Designing a minibinder against a Bacteroidota response regulator

The target is a DNA-binding response regulator from Bacteroidota, possibly just one domain of it.

Target sequence: MKILVADDHPLTLNGTVSYLTNLGYNVVSACSNGTAALNYIQVYLPDVAVLDLNMPGLDGLEVAKKVMENKWHTKVIILTMHNEIGVLNKAKEFEVDGYILKEKAAPDLEKCMKEIALGKKYYSGALLQNYTIEQTDDIGKLNLLTFSERKIIELIAAQKTSKQIAELLFLSEKTVEGHRTRIIEKLGIPKEKNALLIWAIQNYKK

Starting binder sequence: SRRERRRRRRERYEQDYREAGEMLRNMARKIAELIRRGEEPDPEQIRVSRDFARTLAPEIIEDAELLA

Every structure and every effect on binding described here is a computed prediction, not a measurement.

1. What does Asp16Ile/Ala20Ser/Met27Leu/Gln45Lys do to the starting binder, our first reference? On the binder's first helix, Asp16 and Ala20 meet the target's Phe147, and Met27 lies against its Leu169 and Phe170. Gln45, on the second helix, hydrogen-bonds to the backbone of target Glu167. Predicted affinity falls sharply, and no reliable pose emerges. Losing the polar groups at binder positions 16 and 45 may contribute, but no replacement can be singled out.

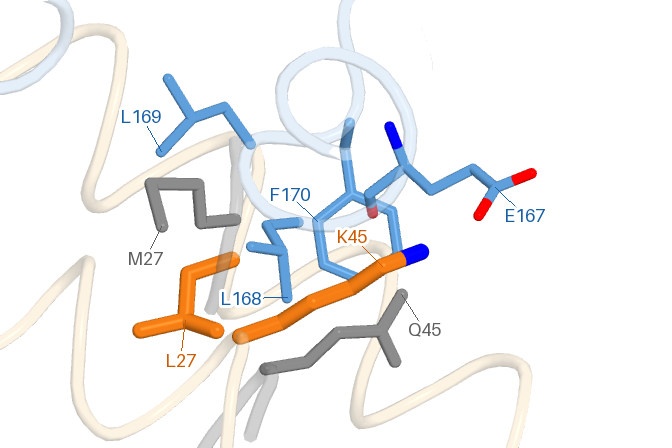
Gln45Lys and Met27Leu beside target Glu167, Leu168, Leu169 and Phe170, with old side chains gray, new ones orange and target residues blue. Throughout, dashed lines are the polar contacts of just the one model drawn; the discussion ignores those that don't recur across predictions.

2. How does Asp16Thr/Tyr17Lys/Ala20Ser fare? All three original residues touch the target's Phe147, and Asp16 also hydrogen-bonds to its backbone. The fall in predicted affinity is large, and the binder cannot be placed with confidence. Adding a charge and a hydroxyl beside an aromatic ring may spoil a hydrophobic patch. The starting design remains the reference.

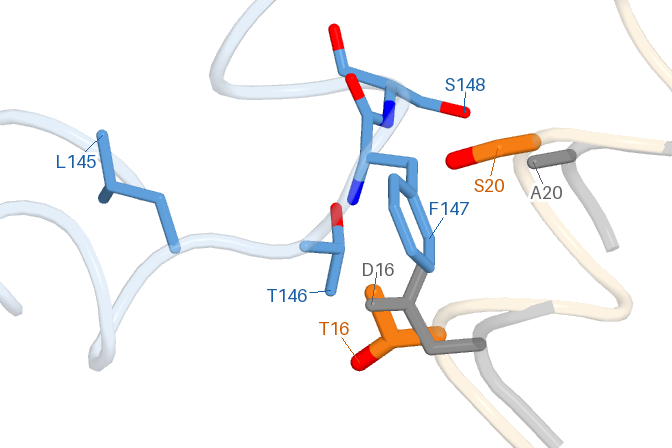
Asp16Thr and Ala20Ser near target Thr146, Phe147 and Ser148.

3. What about Asp16Ser/Thr55Ser/Pro58Arg? Binder Asp16 contacts the target's Thr146 and Phe147, Thr55 rests on that same phenylalanine, and Pro58, in the second helix, has no lasting partner. Predicted affinity rises, and this becomes the reference. In a shifted pose, Ser16 keeps the backbone hydrogen bond and Ser55 adds one to target Lys151. Binder Glu59 gains a salt bridge to target Arg150, and binder Asn26 bonds to the backbone of target Phe170, while binder Tyr13 and Tyr17 leave the central Phe147 contact. Arg58 has no steady contact, but removing proline may regularize the helix. This step alone cannot divide the credit.

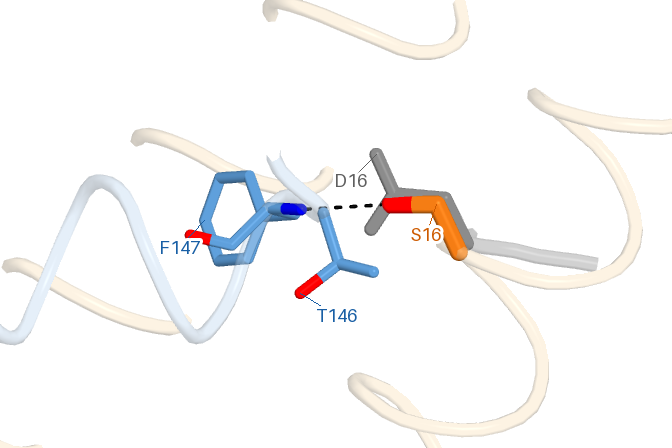
Asp16Ser beside target Thr146 and Phe147.

4. Is there room for Phe52Trp? The old ring, on the binder's second helix, lies against the target's Phe147 and Lys151. There is: predicted affinity rises, and Trp52 joins the reference. The indole keeps those contacts and also reaches target Ser148 and Leu169, probably filling space that the smaller ring leaves open. Elsewhere, binder Tyr17 returns to target Phe147 and binder Leu34 meets target Phe170.

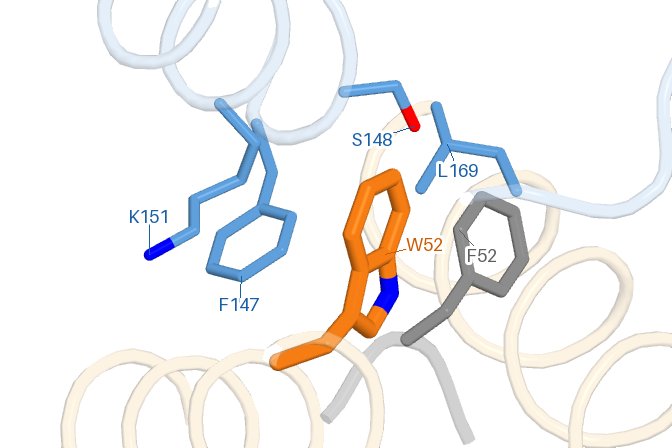
Phe52Trp among target Phe147, Ser148, Lys151 and Leu169.

5. What follows from Glu19Asp/Met27His/Leu56Arg/Glu62Ala? Binder Glu19 only grazes the target, near its Thr146 and His179, and binder Glu62 has no regular partner. Met27 covers the target's Leu169 and Phe170, and Leu56 its Phe147. Predicted affinity falls steeply, with no dependable pose, so the reference stands. A plausible cause is that both hydrophobic patches receive a polar or charged side chain at once.

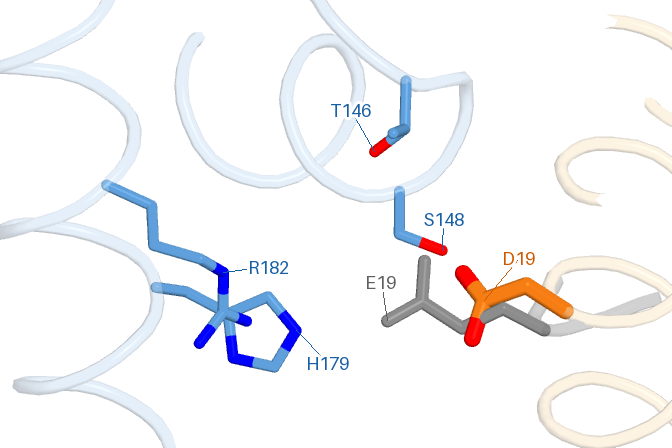
Glu19Asp near target Thr146, Ser148, His179 and Arg182.

6. And Tyr17Val/Lys30Gln/Glu44Lys/Trp52Leu? Tyr17 and Trp52 both touch the target's Phe147, Lys30 lies on its Phe170, and Glu44 forms a salt bridge with its Lys160. Here too predicted affinity falls a long way, and the model finds no convincing arrangement. Two aromatic residues shrink and an attractive charge pair becomes a potentially repulsive one; either could be responsible.

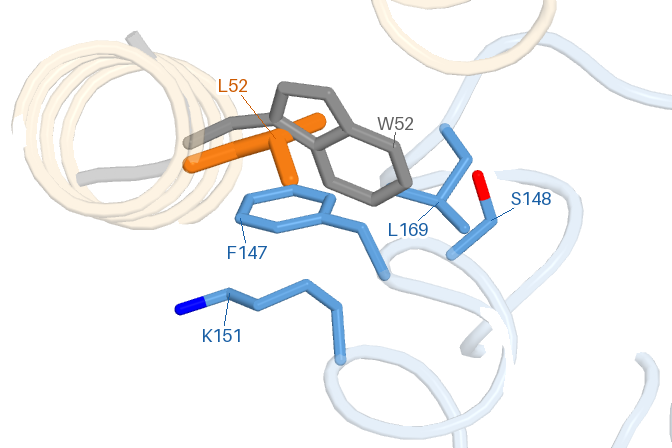
Trp52Leu with target Phe147, Ser148, Lys151 and Leu169.

7. Where does Glu19Met/Leu34Tyr/Arg58Asn lead? Glu19 brushes the edge of the site, Leu34 sits against target Phe170, and Arg58 holds nothing steadily. It leads to a large fall in predicted affinity. The pose moves and Met19 reaches target His179, but Tyr34 loses its partner, and binder Ser16 gives up its contact with target Thr146 and its hydrogen bond to target Phe147. New peripheral contacts apparently do not repay these losses.

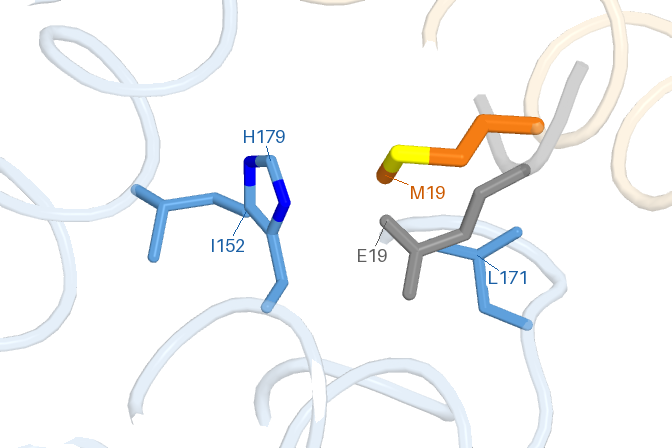
Glu19Met near target Ile152, Leu171 and His179.

8. What happens with Trp52Tyr alone? The tryptophan spans the target's Phe147, Ser148, Lys151 and Leu169. Predicted affinity falls, and Trp52 stays. Tyr52 hydrogen-bonds to target Ser148 but no longer reaches target Leu169, and the shifted binder loses the packing of its Tyr17 and Leu34. Since phenylalanine also trails tryptophan, broad ring coverage seems worth more here than an added hydrogen bond.

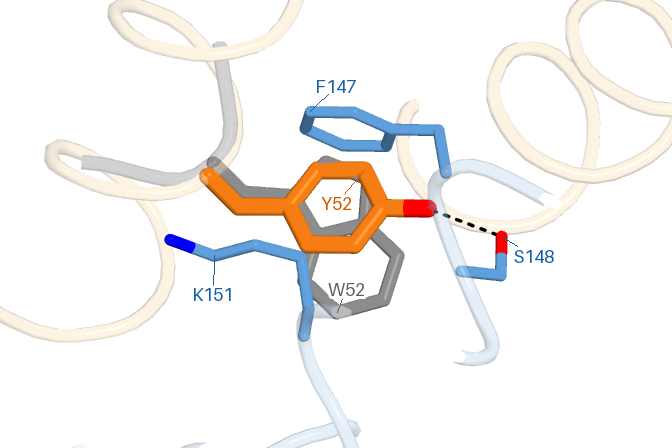
Trp52Tyr beside target Phe147, Ser148 and Lys151.

9. How much does Ile31Met matter? Ile31, on the binder's first helix, leans on the target's Phe170. It matters greatly: predicted affinity falls far below the reference. Yet Met31 touches the same ring, and binder Arg12 and Gln15 even gain contacts, around target Asn143, Leu144 and Thr146. The contacts do not explain this result.

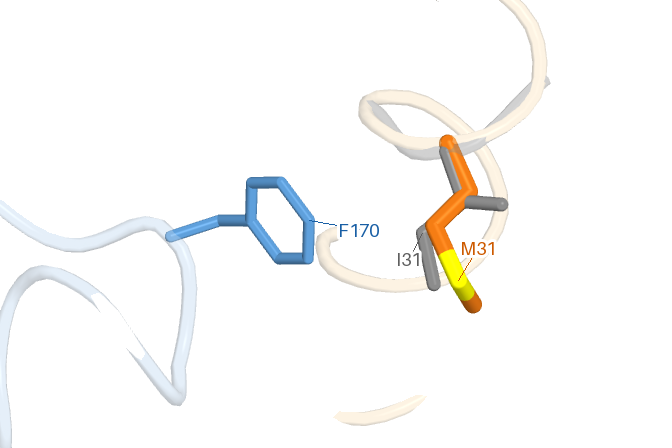
Ile31Met against target Phe170.

10. What comes of Met27Leu/Ser55Gln/Leu56Trp? Met27 touches the target's Leu169 and Phe170, while Ser55 and Leu56 meet its Phe147, the serine also bonding to its Lys151. The result is a steep fall in predicted affinity. Each new residue keeps its predecessor's contacts, but the pose shifts. Binder Asp51 loses a salt bridge to target Lys151, and binder Glu19, though it gains a hydrogen bond, nears the like-charged target Glu149. Extra bulk at binder positions 55 and 56 may force the move.

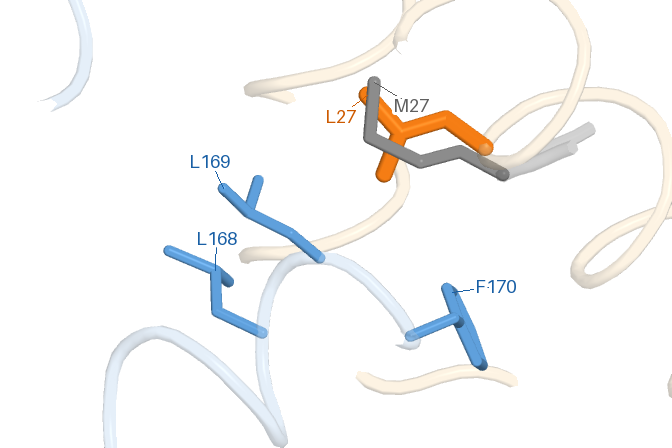
Met27Leu beside target Leu168, Leu169 and Phe170.

11. Does Ile46Val make a difference? Ile46 lies in the binder's second helix without a stable target contact. Predicted affinity is essentially unchanged, and the reference is retained. Val46 has no partner either, so trimming one carbon here probably leaves the interface undisturbed.

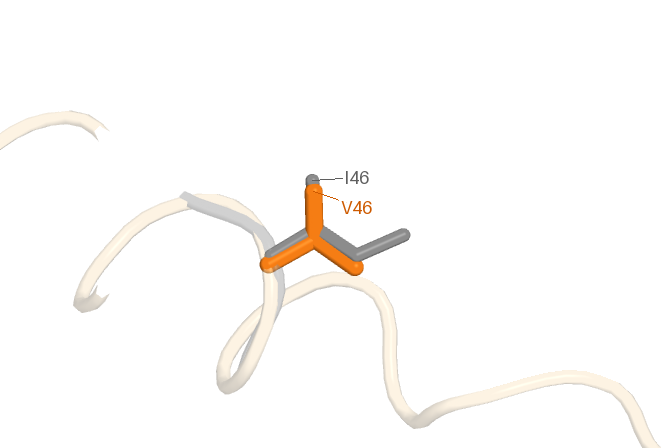
Ile46Val, with no target residue close enough to draw.

12. What is the effect of Ala20Val/Leu34Tyr/Glu59Arg/Glu62Tyr? Ala20 and Glu59 touch the target's Phe147, and Glu59 also pairs with its Arg150. Leu34 contacts the target's Phe170, while binder Glu62 is unengaged. Predicted affinity falls heavily, and no trustworthy pose remains. Arginine facing arginine is one suspect and crowding by valine another, though neither is tested alone.

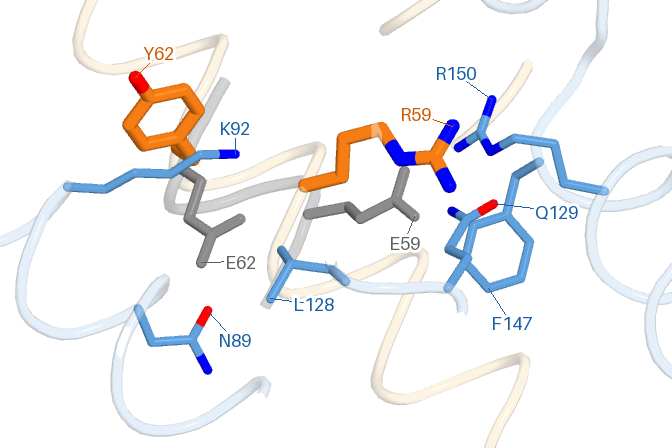
Glu62Tyr and Glu59Arg, with target residues including Gln129, Phe147 and Arg150.

13. How about Ile31Leu/Leu34Ala/Glu44Lys? Ile31 and Leu34 share the target's Phe170, and Glu44 pairs with its Lys160 while resting on its Leu168. Predicted affinity falls, so none is kept. In the altered pose Leu31 still meets the ring, but Ala34 does not, and Lys44 forfeits the salt bridge and only skims the leucine. Binder Asp51 also parts from target Lys151. Thinner hydrophobic cover and lost charge pairs are the likely costs.

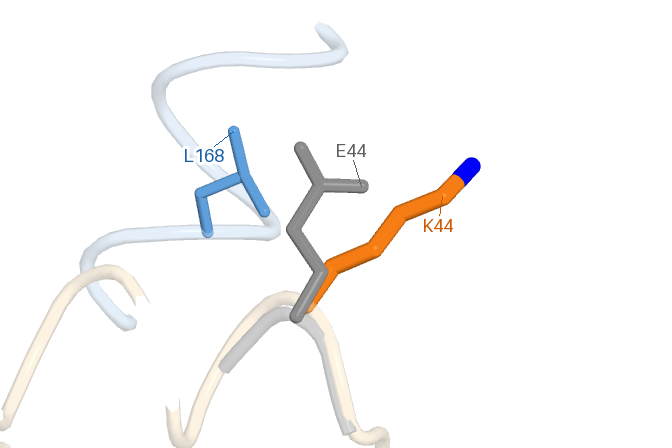
Glu44Lys near target Leu168.

14. Does Ala68Gln register? Ala68 is the binder's terminal residue, outside the helices and with no persistent target contact. Predicted affinity holds about level, and the reference stays. Gln68 also finds no partner. Binder Tyr17 slips off target Phe147, which suggests that this contact contributes little.

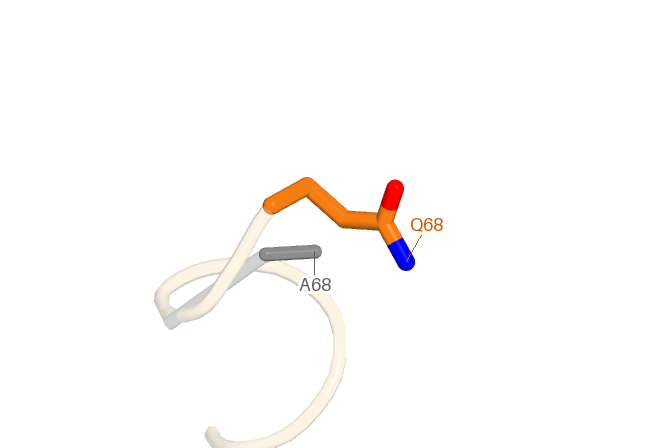
Ala68Gln, with no target residue within drawing range.

15. What does Leu34Met/Arg58Gln/Glu62Arg bring? Leu34 rests on the target's Phe170, whereas binder Arg58 and Glu62 lack steady partners. Predicted affinity hardly moves, and the replacements are not adopted. Met34 preserves the ring contact, as a similarly sized hydrophobic residue might. Gln58 remains free, and Arg62 forms a salt bridge with the target's Asp59 that brings no evident net gain.

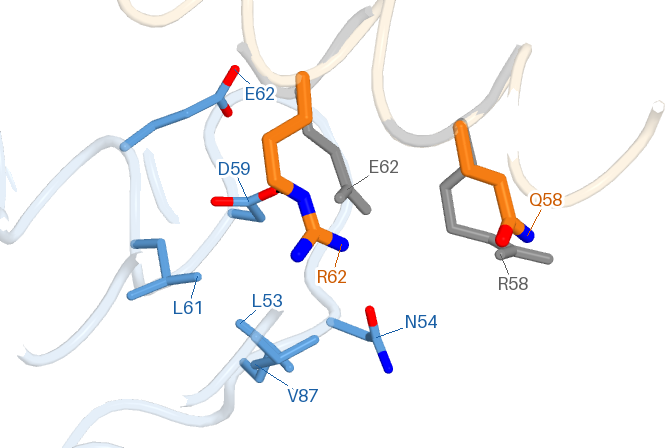
Glu62Arg and Arg58Gln near target Leu53, Asn54, Asp59 and Leu61.

16. What should we expect from Met23Ser? Met23, in the binder's first helix, only lightly touches the target's Ser148, Leu169, Leu171 and His179. Predicted affinity falls drastically, and the pose becomes uncertain, so Met23 stays. Such faint contacts hardly account for this. Methionine may shield the space between the two hydrophobic patches or support the helix, and serine would do both poorly.

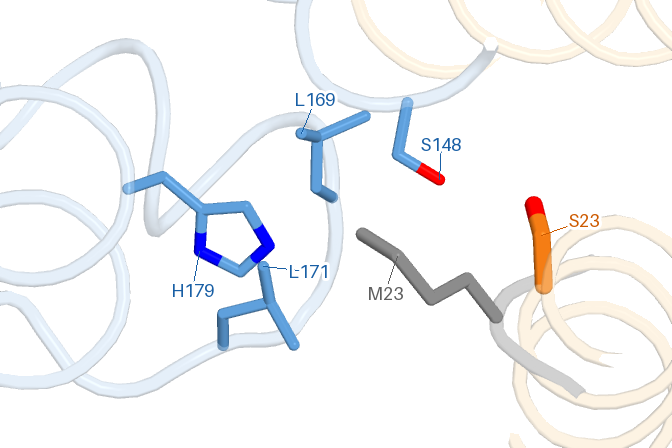
Met23Ser among target Ser148, Leu169, Leu171 and His179.

17. What if Arg58Pro restores the starting residue? Arg58 makes no sustained contact with the target. Even so, predicted affinity falls by a wide margin. Pro58 is equally unengaged, but the pose shifts, and neighboring binder Glu59 loses both target Phe147 and its salt bridge to target Arg150. Proline lacks a backbone NH and probably distorts the helix. With glutamine tolerated in step 15, avoiding proline seems more important than having arginine, and its removal likely helps in step 3.

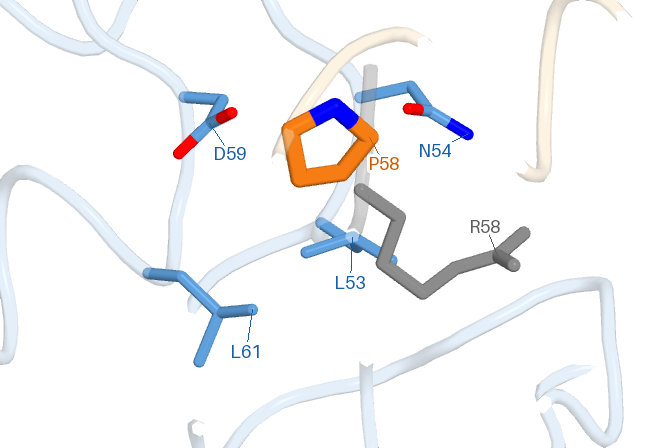
Arg58Pro near target Leu53, Asn54, Asp59 and Leu61.

18. How does Tyr13Arg/Ile31Met/Asp42Thr/Glu62Ser compare? Ile31 touches the target's Phe170, while binder Tyr13, Glu62 and the loop residue Asp42 have no regular partners. Predicted affinity rises, and all four enter the reference. Met31 keeps the ring contact, the other three remain unengaged, and binder Tyr17 leaves target Phe147. The contacts offer no explanation. Because Ile31Met alone is so costly in step 9, its effect appears to depend on its companions, perhaps through the binder's fold or its more positive charge.

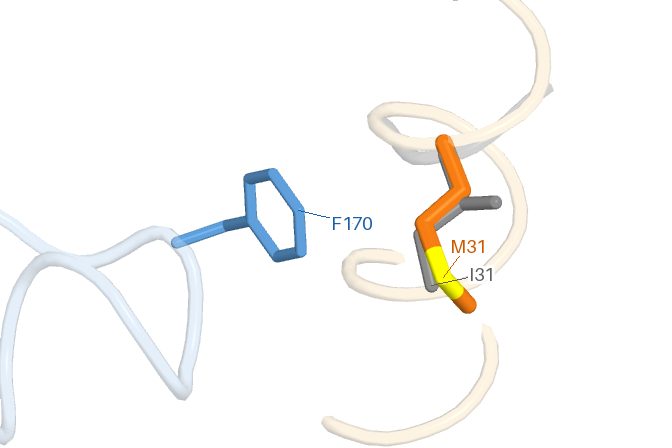
Ile31Met beside target Phe170.

The best design combines the replacements from steps 3, 4 and 18. Its predicted affinity is far above that of the start, and its interface is modelled with confidence.

Final binder sequence: SRRERRRRRRERREQSYREAGEMLRNMARKMAELIRRGEEPTPEQIRVSRDWARSLAREIISDAELLA

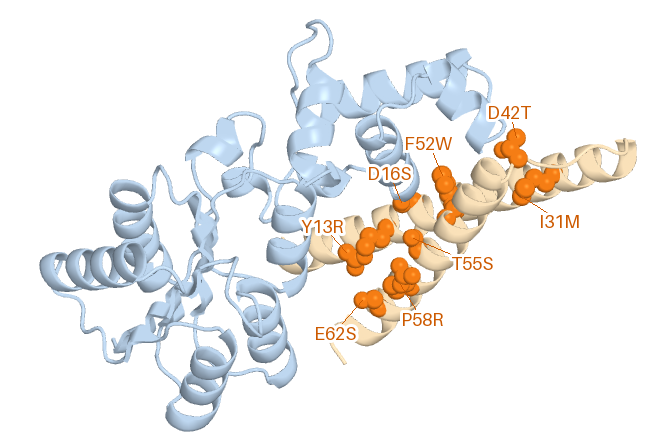
The whole final complex, with the target pale blue, the binder pale orange and the side chains that differ from the start as orange spheres.

What, then, does this target want? The predictions favor a pair of helices covering two hydrophobic patches. Around the target's Phe147, they favor a small Ala20, an aliphatic Leu56 and, most clearly, Trp52, whose broad ring reaches across to target Leu169. Over the target's Leu168, Leu169 and Phe170, the binder supplies nonpolar surface from Met27, Met31, Leu34, Val48 and the stem of Lys30. Between the patches, binder Met23 is strongly preferred to serine. Farther away, binder Leu66 touches target Phe94, a contact no step tests.

Polar residues complete the favored interface. Binder Ser16, Asn26 and Gln45 hydrogen-bond to the target backbone at Phe147, Phe170 and Glu167, respectively, and binder Ser55 bonds to target Lys151. The binder's acidic Glu44 and Glu59 face the target's Lys160 and Arg150.

On the binder, the predictions argue most directly against proline at 58, serine at 23, a smaller ring at 52, and methionine at 31 introduced by itself. From grouped replacements, and so less certainly, they also disfavor positive charge at 44 or 59, polar or charged residues at 27 and 56, added bulk at 55 and 56, and tyrosine or alanine at 34. Positions 46 and 68 tolerate the changes tried, but lying outside the interface does not guarantee that a residue is free to change.